# Side chains at a nanobody interface with an AbiEii/AbiGii toxin family protein

The target, a nucleotidyl transferase of the AbiEii/AbiGii toxin family from a Chloroflexota bacterium: MTEDVLDYADFVLMVIDALSESDIPYLIGGSVATWAWGEPRATRDLDLIVEIPADAVENLSEALTKRDMPLPAEVIKDRIKDSRGDVPLNAIHEASGYKADLYLLRKGDAFRQKAFKRRVLVDLGPGLGELYLHTPEDLIVYKLLYYSISQQTKHIRDISSVVQTMGDELDMNYIQKWVAIKELGAIWNSVLQQIRSQG

The starting nanobody: QVQLQESGGGLEQPGGSLRLSCATSGVNFLILLMGWYRQAPGKQRELVATFYFNGTTRYADFVEGRFTISRDNAKNTVYLQMNGLRPEDTAVYYCHAIVYDLVTLNTELYWGQGTQVTVSS

The predicted pose of the binder on its target:
């Protein structure tokens, strides 16, 4: 059957294939990582952290563009030089409208460097297979950070889901260390109080 | 904000020709891709032709060499030259674009409002 609508799992693998073809290491965060550690919810976006060396820029641009996700090399180069507000590169698949947001691994971001080294290979089942994701602890810290910026309640719901799903398997000392460094203590304590009051 | 405006549709006889235009308006953006989709009544929207920022083009198989997509960079306009029209080409034709905003650094997908092409026997 010649269907024009790309399945989301196929989109994810298409992005990963483009990164692999360019020898670009990655990890997946956001909603897809929440599928592994908490309660899944529908998404049209794919959030990744990527390490793009300067000599891979042209290959990455070509690999994405030939897969109908146009991203000119000049745009990638400009983003590598300009860390303005941690704005991701966007790769939009033309036919489906699905979007991959590529956040750059930068030398000055100690937490992202740590999280990248800690990435885990997780089997996400048929259709997706094994993909590199955030650990549940790093996912929580990132969602706290994004909540502190955006105030979007979905991040709190995702954090609560991960905490409840993982329970005693979470390294709470690791989370607390980075929460302190990132000055996210008020938000983190509020989330924990919400979980206790609901539970 | 980017806006897309299609024009050039209309009524034509089989074997005839039409030229569709899609103009972009706005400032401080790059067009990464522009293309055409079509949707006939009761059918799903389907790709017709695409023009990429690097000059590459793609066509759906049903085009069979009859349509040509081109771009006028000076006018930020993409054209679809449709020759050898057939009754099955009857549809609303939608321009769409993937656009990079030079100010926000975001990439977004835009759709036009559509232009009707009717090919009668």

The site centered on the target's loop from D68 to P72, flanked by helices bearing T65, V75 and R79, and by a stretch carrying N90, I92 and E94. The nanobody's CDR1 and CDR2 met the loop, CDR3 reached R79 and N90, and T50 and H96 hydrogen-bonded to target E94. Numbering is sequential along each chain, with no antibody scheme. Every target residue discussed lies between S61 and A95, and every nanobody residue falls outside that range.

All structures and binding effects here were computed, and none was measured. Each variant was compared with the parent sequence, meaning the best design up to that point.

## CDR2 and the target's proline patch

The F53I/L109V variant was predicted to bind far more weakly. In the parent, F53 of CDR2 lay against target T65, P70, L71 and P72, while L109 of CDR3 rested on target I92. The variant could not be placed reliably. Aromatic rings stack well on prolines, so losing the ring was a plausible cause, but the shorter valine could also have contributed.

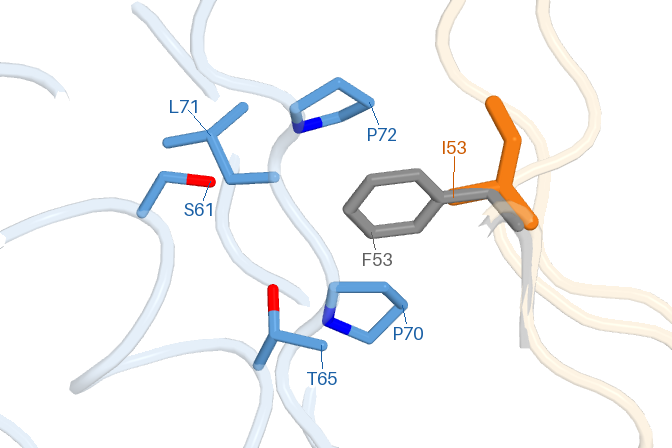
F53I laid onto the parent's pose near target T65, P70, L71 and P72, with the old side chain gray, the new one orange and target residues blue. Dashes in these pictures mark polar contacts in a single prediction; the discussion ignores those that don't recur across predictions.

With F53N alone, the modelled interface deteriorated severely, and no dependable pose emerged. Asparagine is small and polar, and probably could not cover the largely nonpolar patch that phenylalanine had occupied.

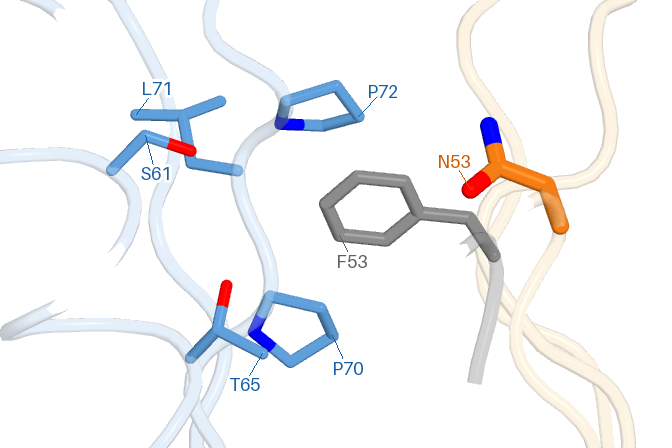
F53N beside target S61, T65, P70, L71 and P72.

F53K was expected to reduce affinity sharply. The lysine made no lasting contact with the target, and L32 of CDR1 lost its hold on target P70, although framework Y37 picked up target A95. A flexible, charged chain seemed a poor substitute for a flat ring.

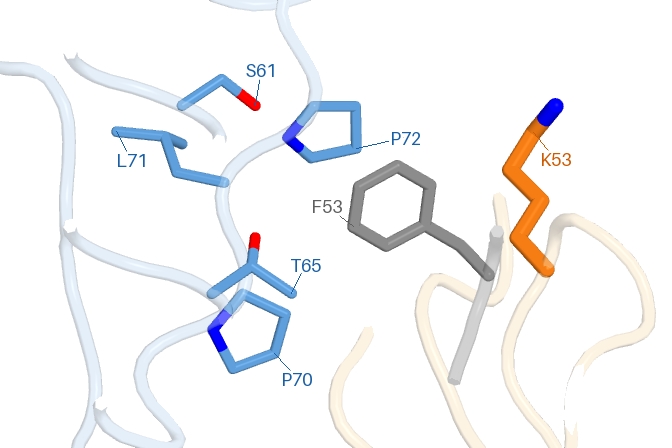
F53K with target T65 and the P70 to P72 segment.

## CDR1, CDR2 and CDR3 across the P70 to R79 face

L33I/V103R was predicted to bind much more weakly. Isoleucine at CDR1 position 33 kept leucine's contacts with target P70 and E94, and CDR3 position 103 had no steady partner before or after. Elsewhere, Y52 gained contacts with target T65 and E94, and T107 bonded to the backbone of target N90, but Y100 lost its hydrogen bond to target R79. That loss may have mattered, though the contacts did not reveal which swap was responsible.

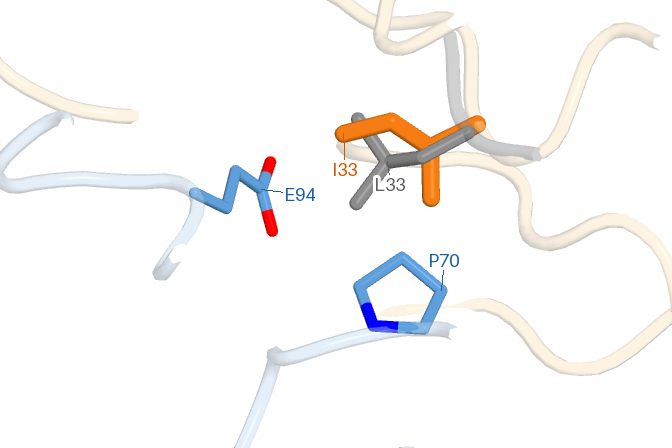
L33I next to target P70 and E94.

The modelled interface deteriorated greatly with Y100A. This CDR3 tyrosine had leaned on target V75 and hydrogen-bonded to R79. Alanine removed both ring and hydroxyl, and the complex no longer had a trustworthy arrangement.

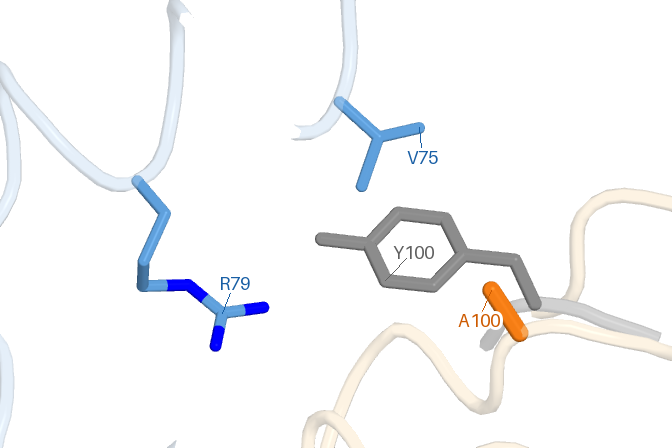
Y100A superimposed on the parent's pose, with target V75 and R79.

F53P was expected to reduce affinity drastically, and its position on the target was uncertain. Proline offers little surface to replace phenylalanine's contact with the target's proline patch, and its constrained backbone may also have distorted CDR2.

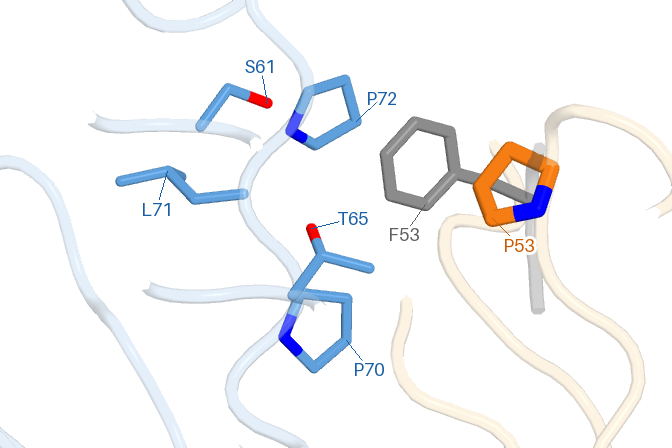
F53P near target T65, P70, L71 and P72.

For L30Y/F53Y, predicted binding was essentially unchanged. CDR1 position 30 stayed peripheral, grazing target P72 instead of V75. Y53 kept a ring against target P70 and P72 and formed hydrogen bonds to S61 and T65, but gave up close packing with T65 and L71. Tyrosine therefore appeared to be tolerated, although the two swaps could have offset each other. The starting sequence remained the parent.

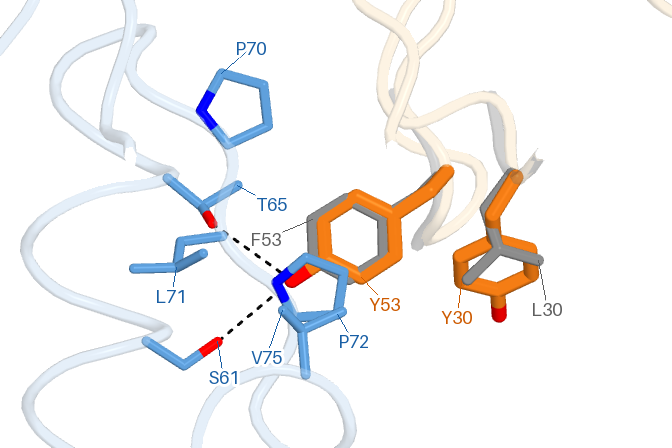
L30Y/F53Y with target S61, T65, P70, P72 and V75.

Y100L was predicted to bind far more weakly, with no well-defined pose. Leucine could in principle supply a nonpolar surface for target V75, but it cannot hydrogen-bond to R79 through its side chain. Hydrophobic bulk alone seemed insufficient.

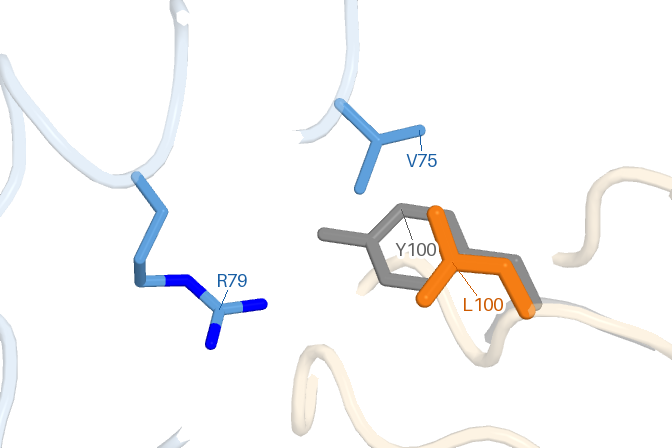
Y100L laid onto the parent's pose beside target V75 and R79.

## CDR3 along R79, N90 and I92

T107M was expected to reduce affinity. The CDR3 threonine had touched target N90 and I92, with its backbone hydrogen-bonded to N90. Methionine kept all of this and reached target L71 as well, but the nanobody's L109 came away from I92. The longer chain may have crowded its neighbors, so the added contact brought no net benefit.

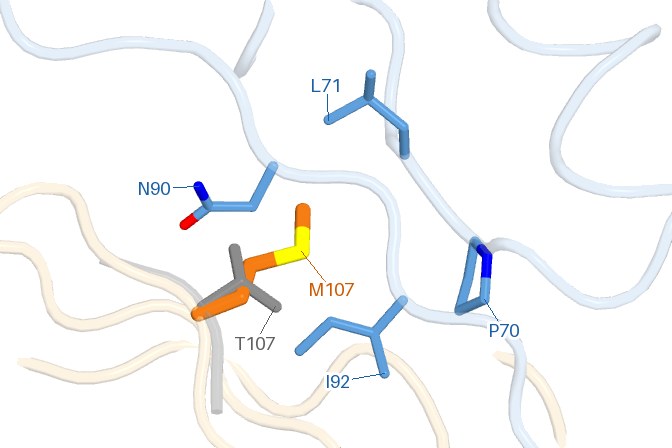
T107M among target P70, L71, N90 and I92.

With N54S/L105T, the modelled interface deteriorated badly. N54 of CDR2 had only brushed target T65, whereas L105 of CDR3 had lain against target R79 and bonded to it through the backbone. The variant had no reliable placement. Position 105 was the likelier cause given its closer involvement, but neither swap was tested alone.

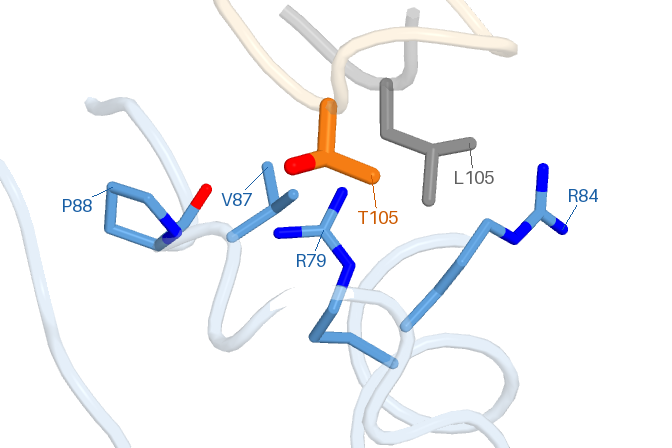
L105T superimposed on the parent's pose near target R79, R84, V87 and P88.

L105I/L109K was predicted to bind more weakly. I105 left target R79 for R84 and V87, and K109 made only glancing contact with I92, which leucine had covered. The changes spread: L32 lost target P70, and I98 lost P70 and E94. New contacts from L30 to target E74, Y52 to P70 and Y100 to D78 evidently did not compensate. The pattern suggested a shift that loosened the central packing, attributable to either swap or both.

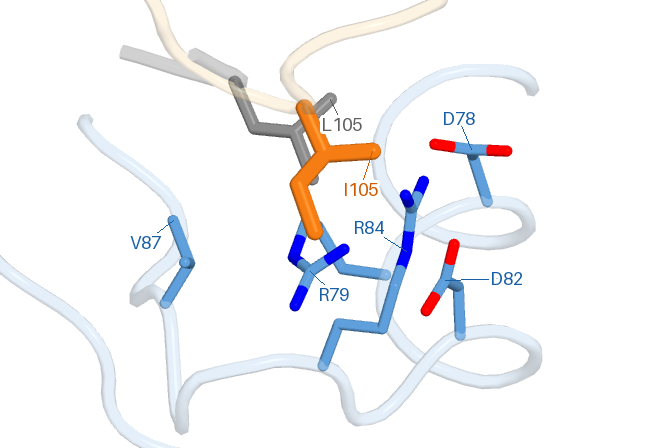
L105I with target D78, R79, R84 and V87.

T104D/T107P was expected to reduce affinity greatly. T104 had sat at the edge of the interface by target V87, while the backbone of T107 bonded to target N90. No credible pose was found for the variant. Proline lacks a backbone NH and restricts the chain, which could have disrupted that pairing, although the new charge at 104 could not be excluded.

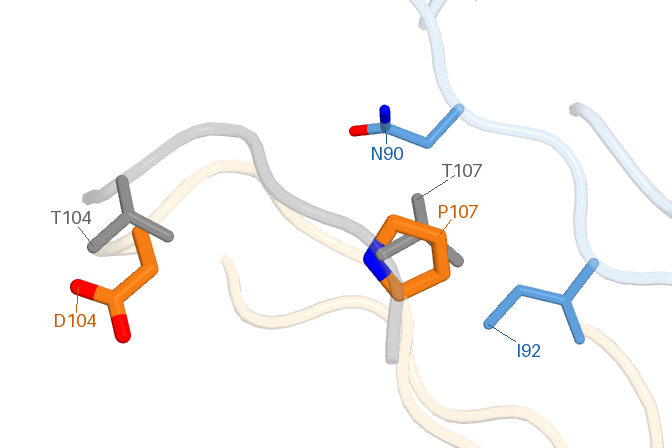
T104D/T107P with target N90 and I92.

The modelled interface also deteriorated severely for N54Y/L105D, leaving the binding arrangement unresolved. Aspartate might seem a natural partner for target R79, but L105 had engaged that arginine through its backbone and a nonpolar side chain. The added bulk at position 54, near target T65, was another possible cause.

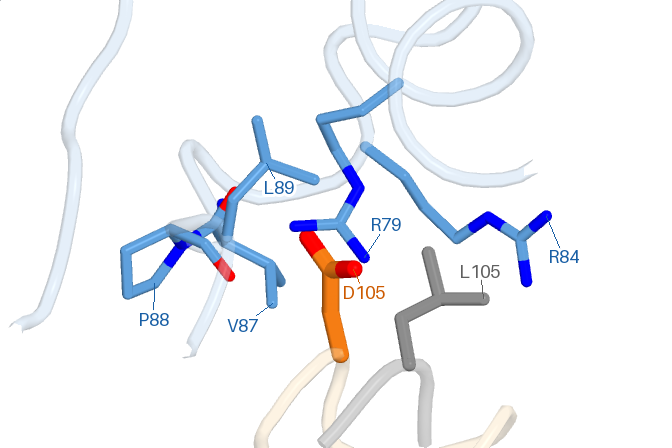
L105D laid onto the parent's pose near target R79, R84, V87 and L89.

T107S was predicted to bind more tightly, and it became the new parent sequence. Serine kept the backbone hydrogen bond and the packing with target N90, while giving up threonine's contact with I92. The contacts alone did not explain the gain. Taken with the methionine result, it suggested that a small side chain let this part of CDR3 settle more comfortably.

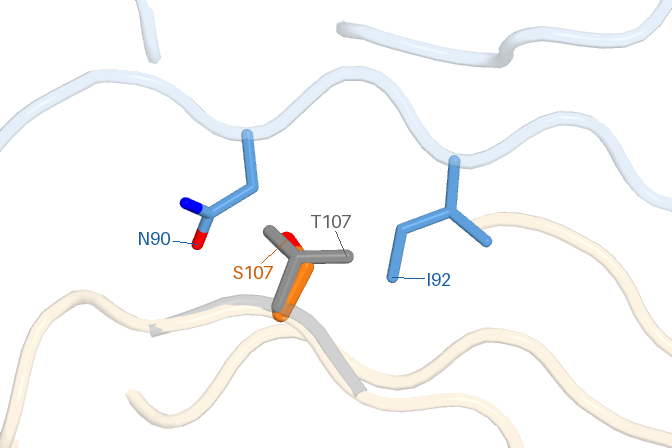
T107S beside target N90 and I92.

On that parent, Y100F was expected to reduce affinity steeply, and the pose became unreliable. The swap kept the ring that had met target V75 and removed only the hydroxyl. This was the clearest indication that the hydroxyl mattered, probably through its bond to target R79, and it fitted the alanine and leucine results.

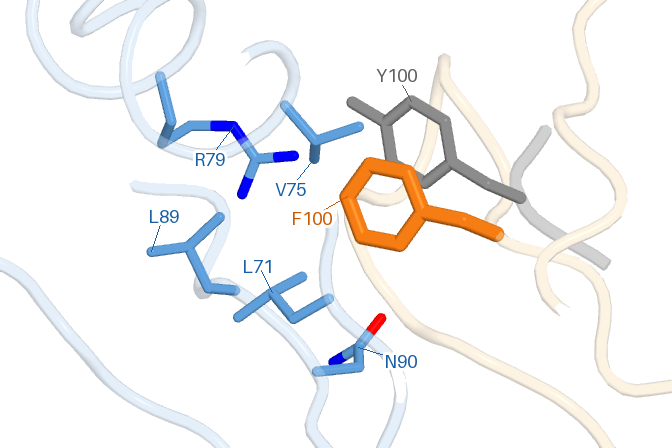
Y100F superimposed on the parent's pose, with target L71, V75, R79, L89 and N90.

## The CDR loops from T65 to E94

With F53Y/N106Q, the modelled interface improved, and both swaps were carried forward. Y53 hydrogen-bonded to target S61 and T65 while staying against T65, P70 and P72, though no longer L71. In CDR3, N106 had only skimmed target V87 and N90, but the longer glutamine formed hydrogen bonds to N90 and the backbone of P88. Framework Y37 lost the hydrogen bond and packing it had made with target E94 in the parent. Both new side chains found polar partners, so neither could take sole credit.

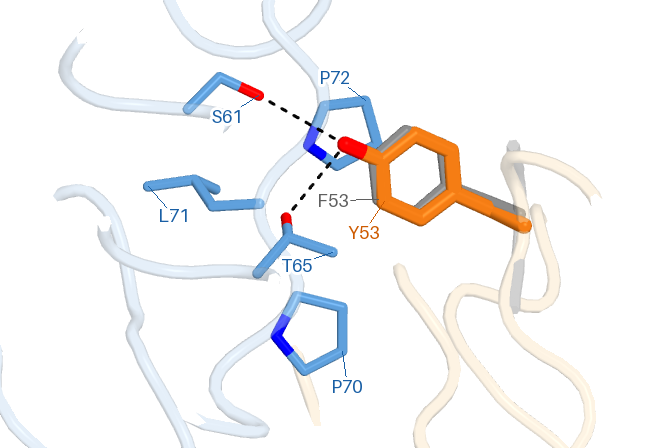
F53Y with target S61, T65, P70, L71 and P72.

L32Y/Y100V was predicted to bind far more weakly and could not be positioned with confidence. L32 of CDR1 had fitted against target P70 and P72, where tyrosine might have been too large. Valine at 100 could not reproduce the side-chain bond to target R79. The earlier single swaps at 100 made that a sufficient explanation, leaving the effect of L32Y unknown.

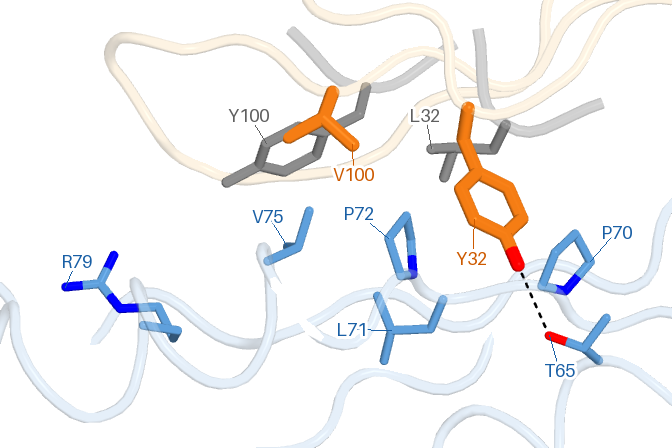
L32Y/Y100V with target P70, P72, V75 and R79.

T50N was expected to enhance affinity and was kept. At the base of CDR2, asparagine preserved threonine's hydrogen bond to target E94 without the same packing. Y37 regained its hydrogen bond to E94 and touched target A95, and Y53 made contact with target L71. L105 lost its packing against target R79 but held the backbone bond. The amide may have allowed a better arrangement of hydrogen-bond donors around the glutamate.

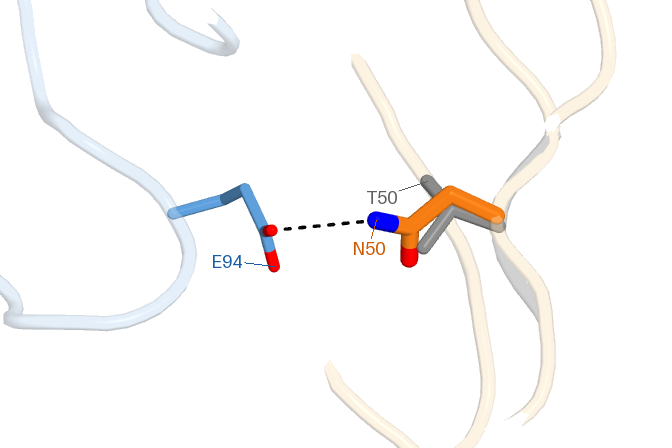
T50N next to target E94.

## What the target wants from a binder

The best design overall carried T50N/F53Y/N106Q/T107S. It was predicted to bind far more tightly than the starting nanobody, with a confidently modelled interface.

Its sequence: QVQLQESGGGLEQPGGSLRLSCATSGVNFLILLMGWYRQAPGKQRELVANFYYNGTTRYADFVEGRFTISRDNAKNTVYLQMNGLRPEDTAVYYCHAIVYDLVTLQSELYWGQGTQVTVSS

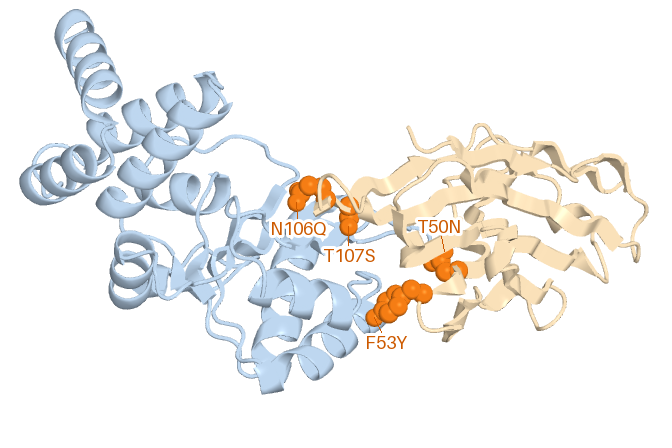
The whole final complex, with the target pale blue, the nanobody pale orange and the side chains that differ from the start as orange spheres.

The predictions favored an aromatic ring at nanobody position 53 over the target's P70 and P72, with tyrosine also able to reach S61 and T65. At position 100 they favored tyrosine specifically, against target V75 and R79. Nonpolar L32, L33 and I98 surrounded target P70, while Y37, N50 and H96 hydrogen-bonded to target E94. Y52 and R58 held target D68 through a hydrogen bond and a salt bridge, though neither was varied.

Along CDR3, the modelled preference was for a small serine at 107 and intact backbone bonds from 105 to target R79 and from 107 to target N90. Glutamine at 106 and the original leucines at 105 and 109 also belonged to the best design, but those positions were only changed in paired swaps.

The predictions argued against nonaromatic residues at 53, loss of the hydroxyl at 100, and a long side chain or, less certainly, proline at 107.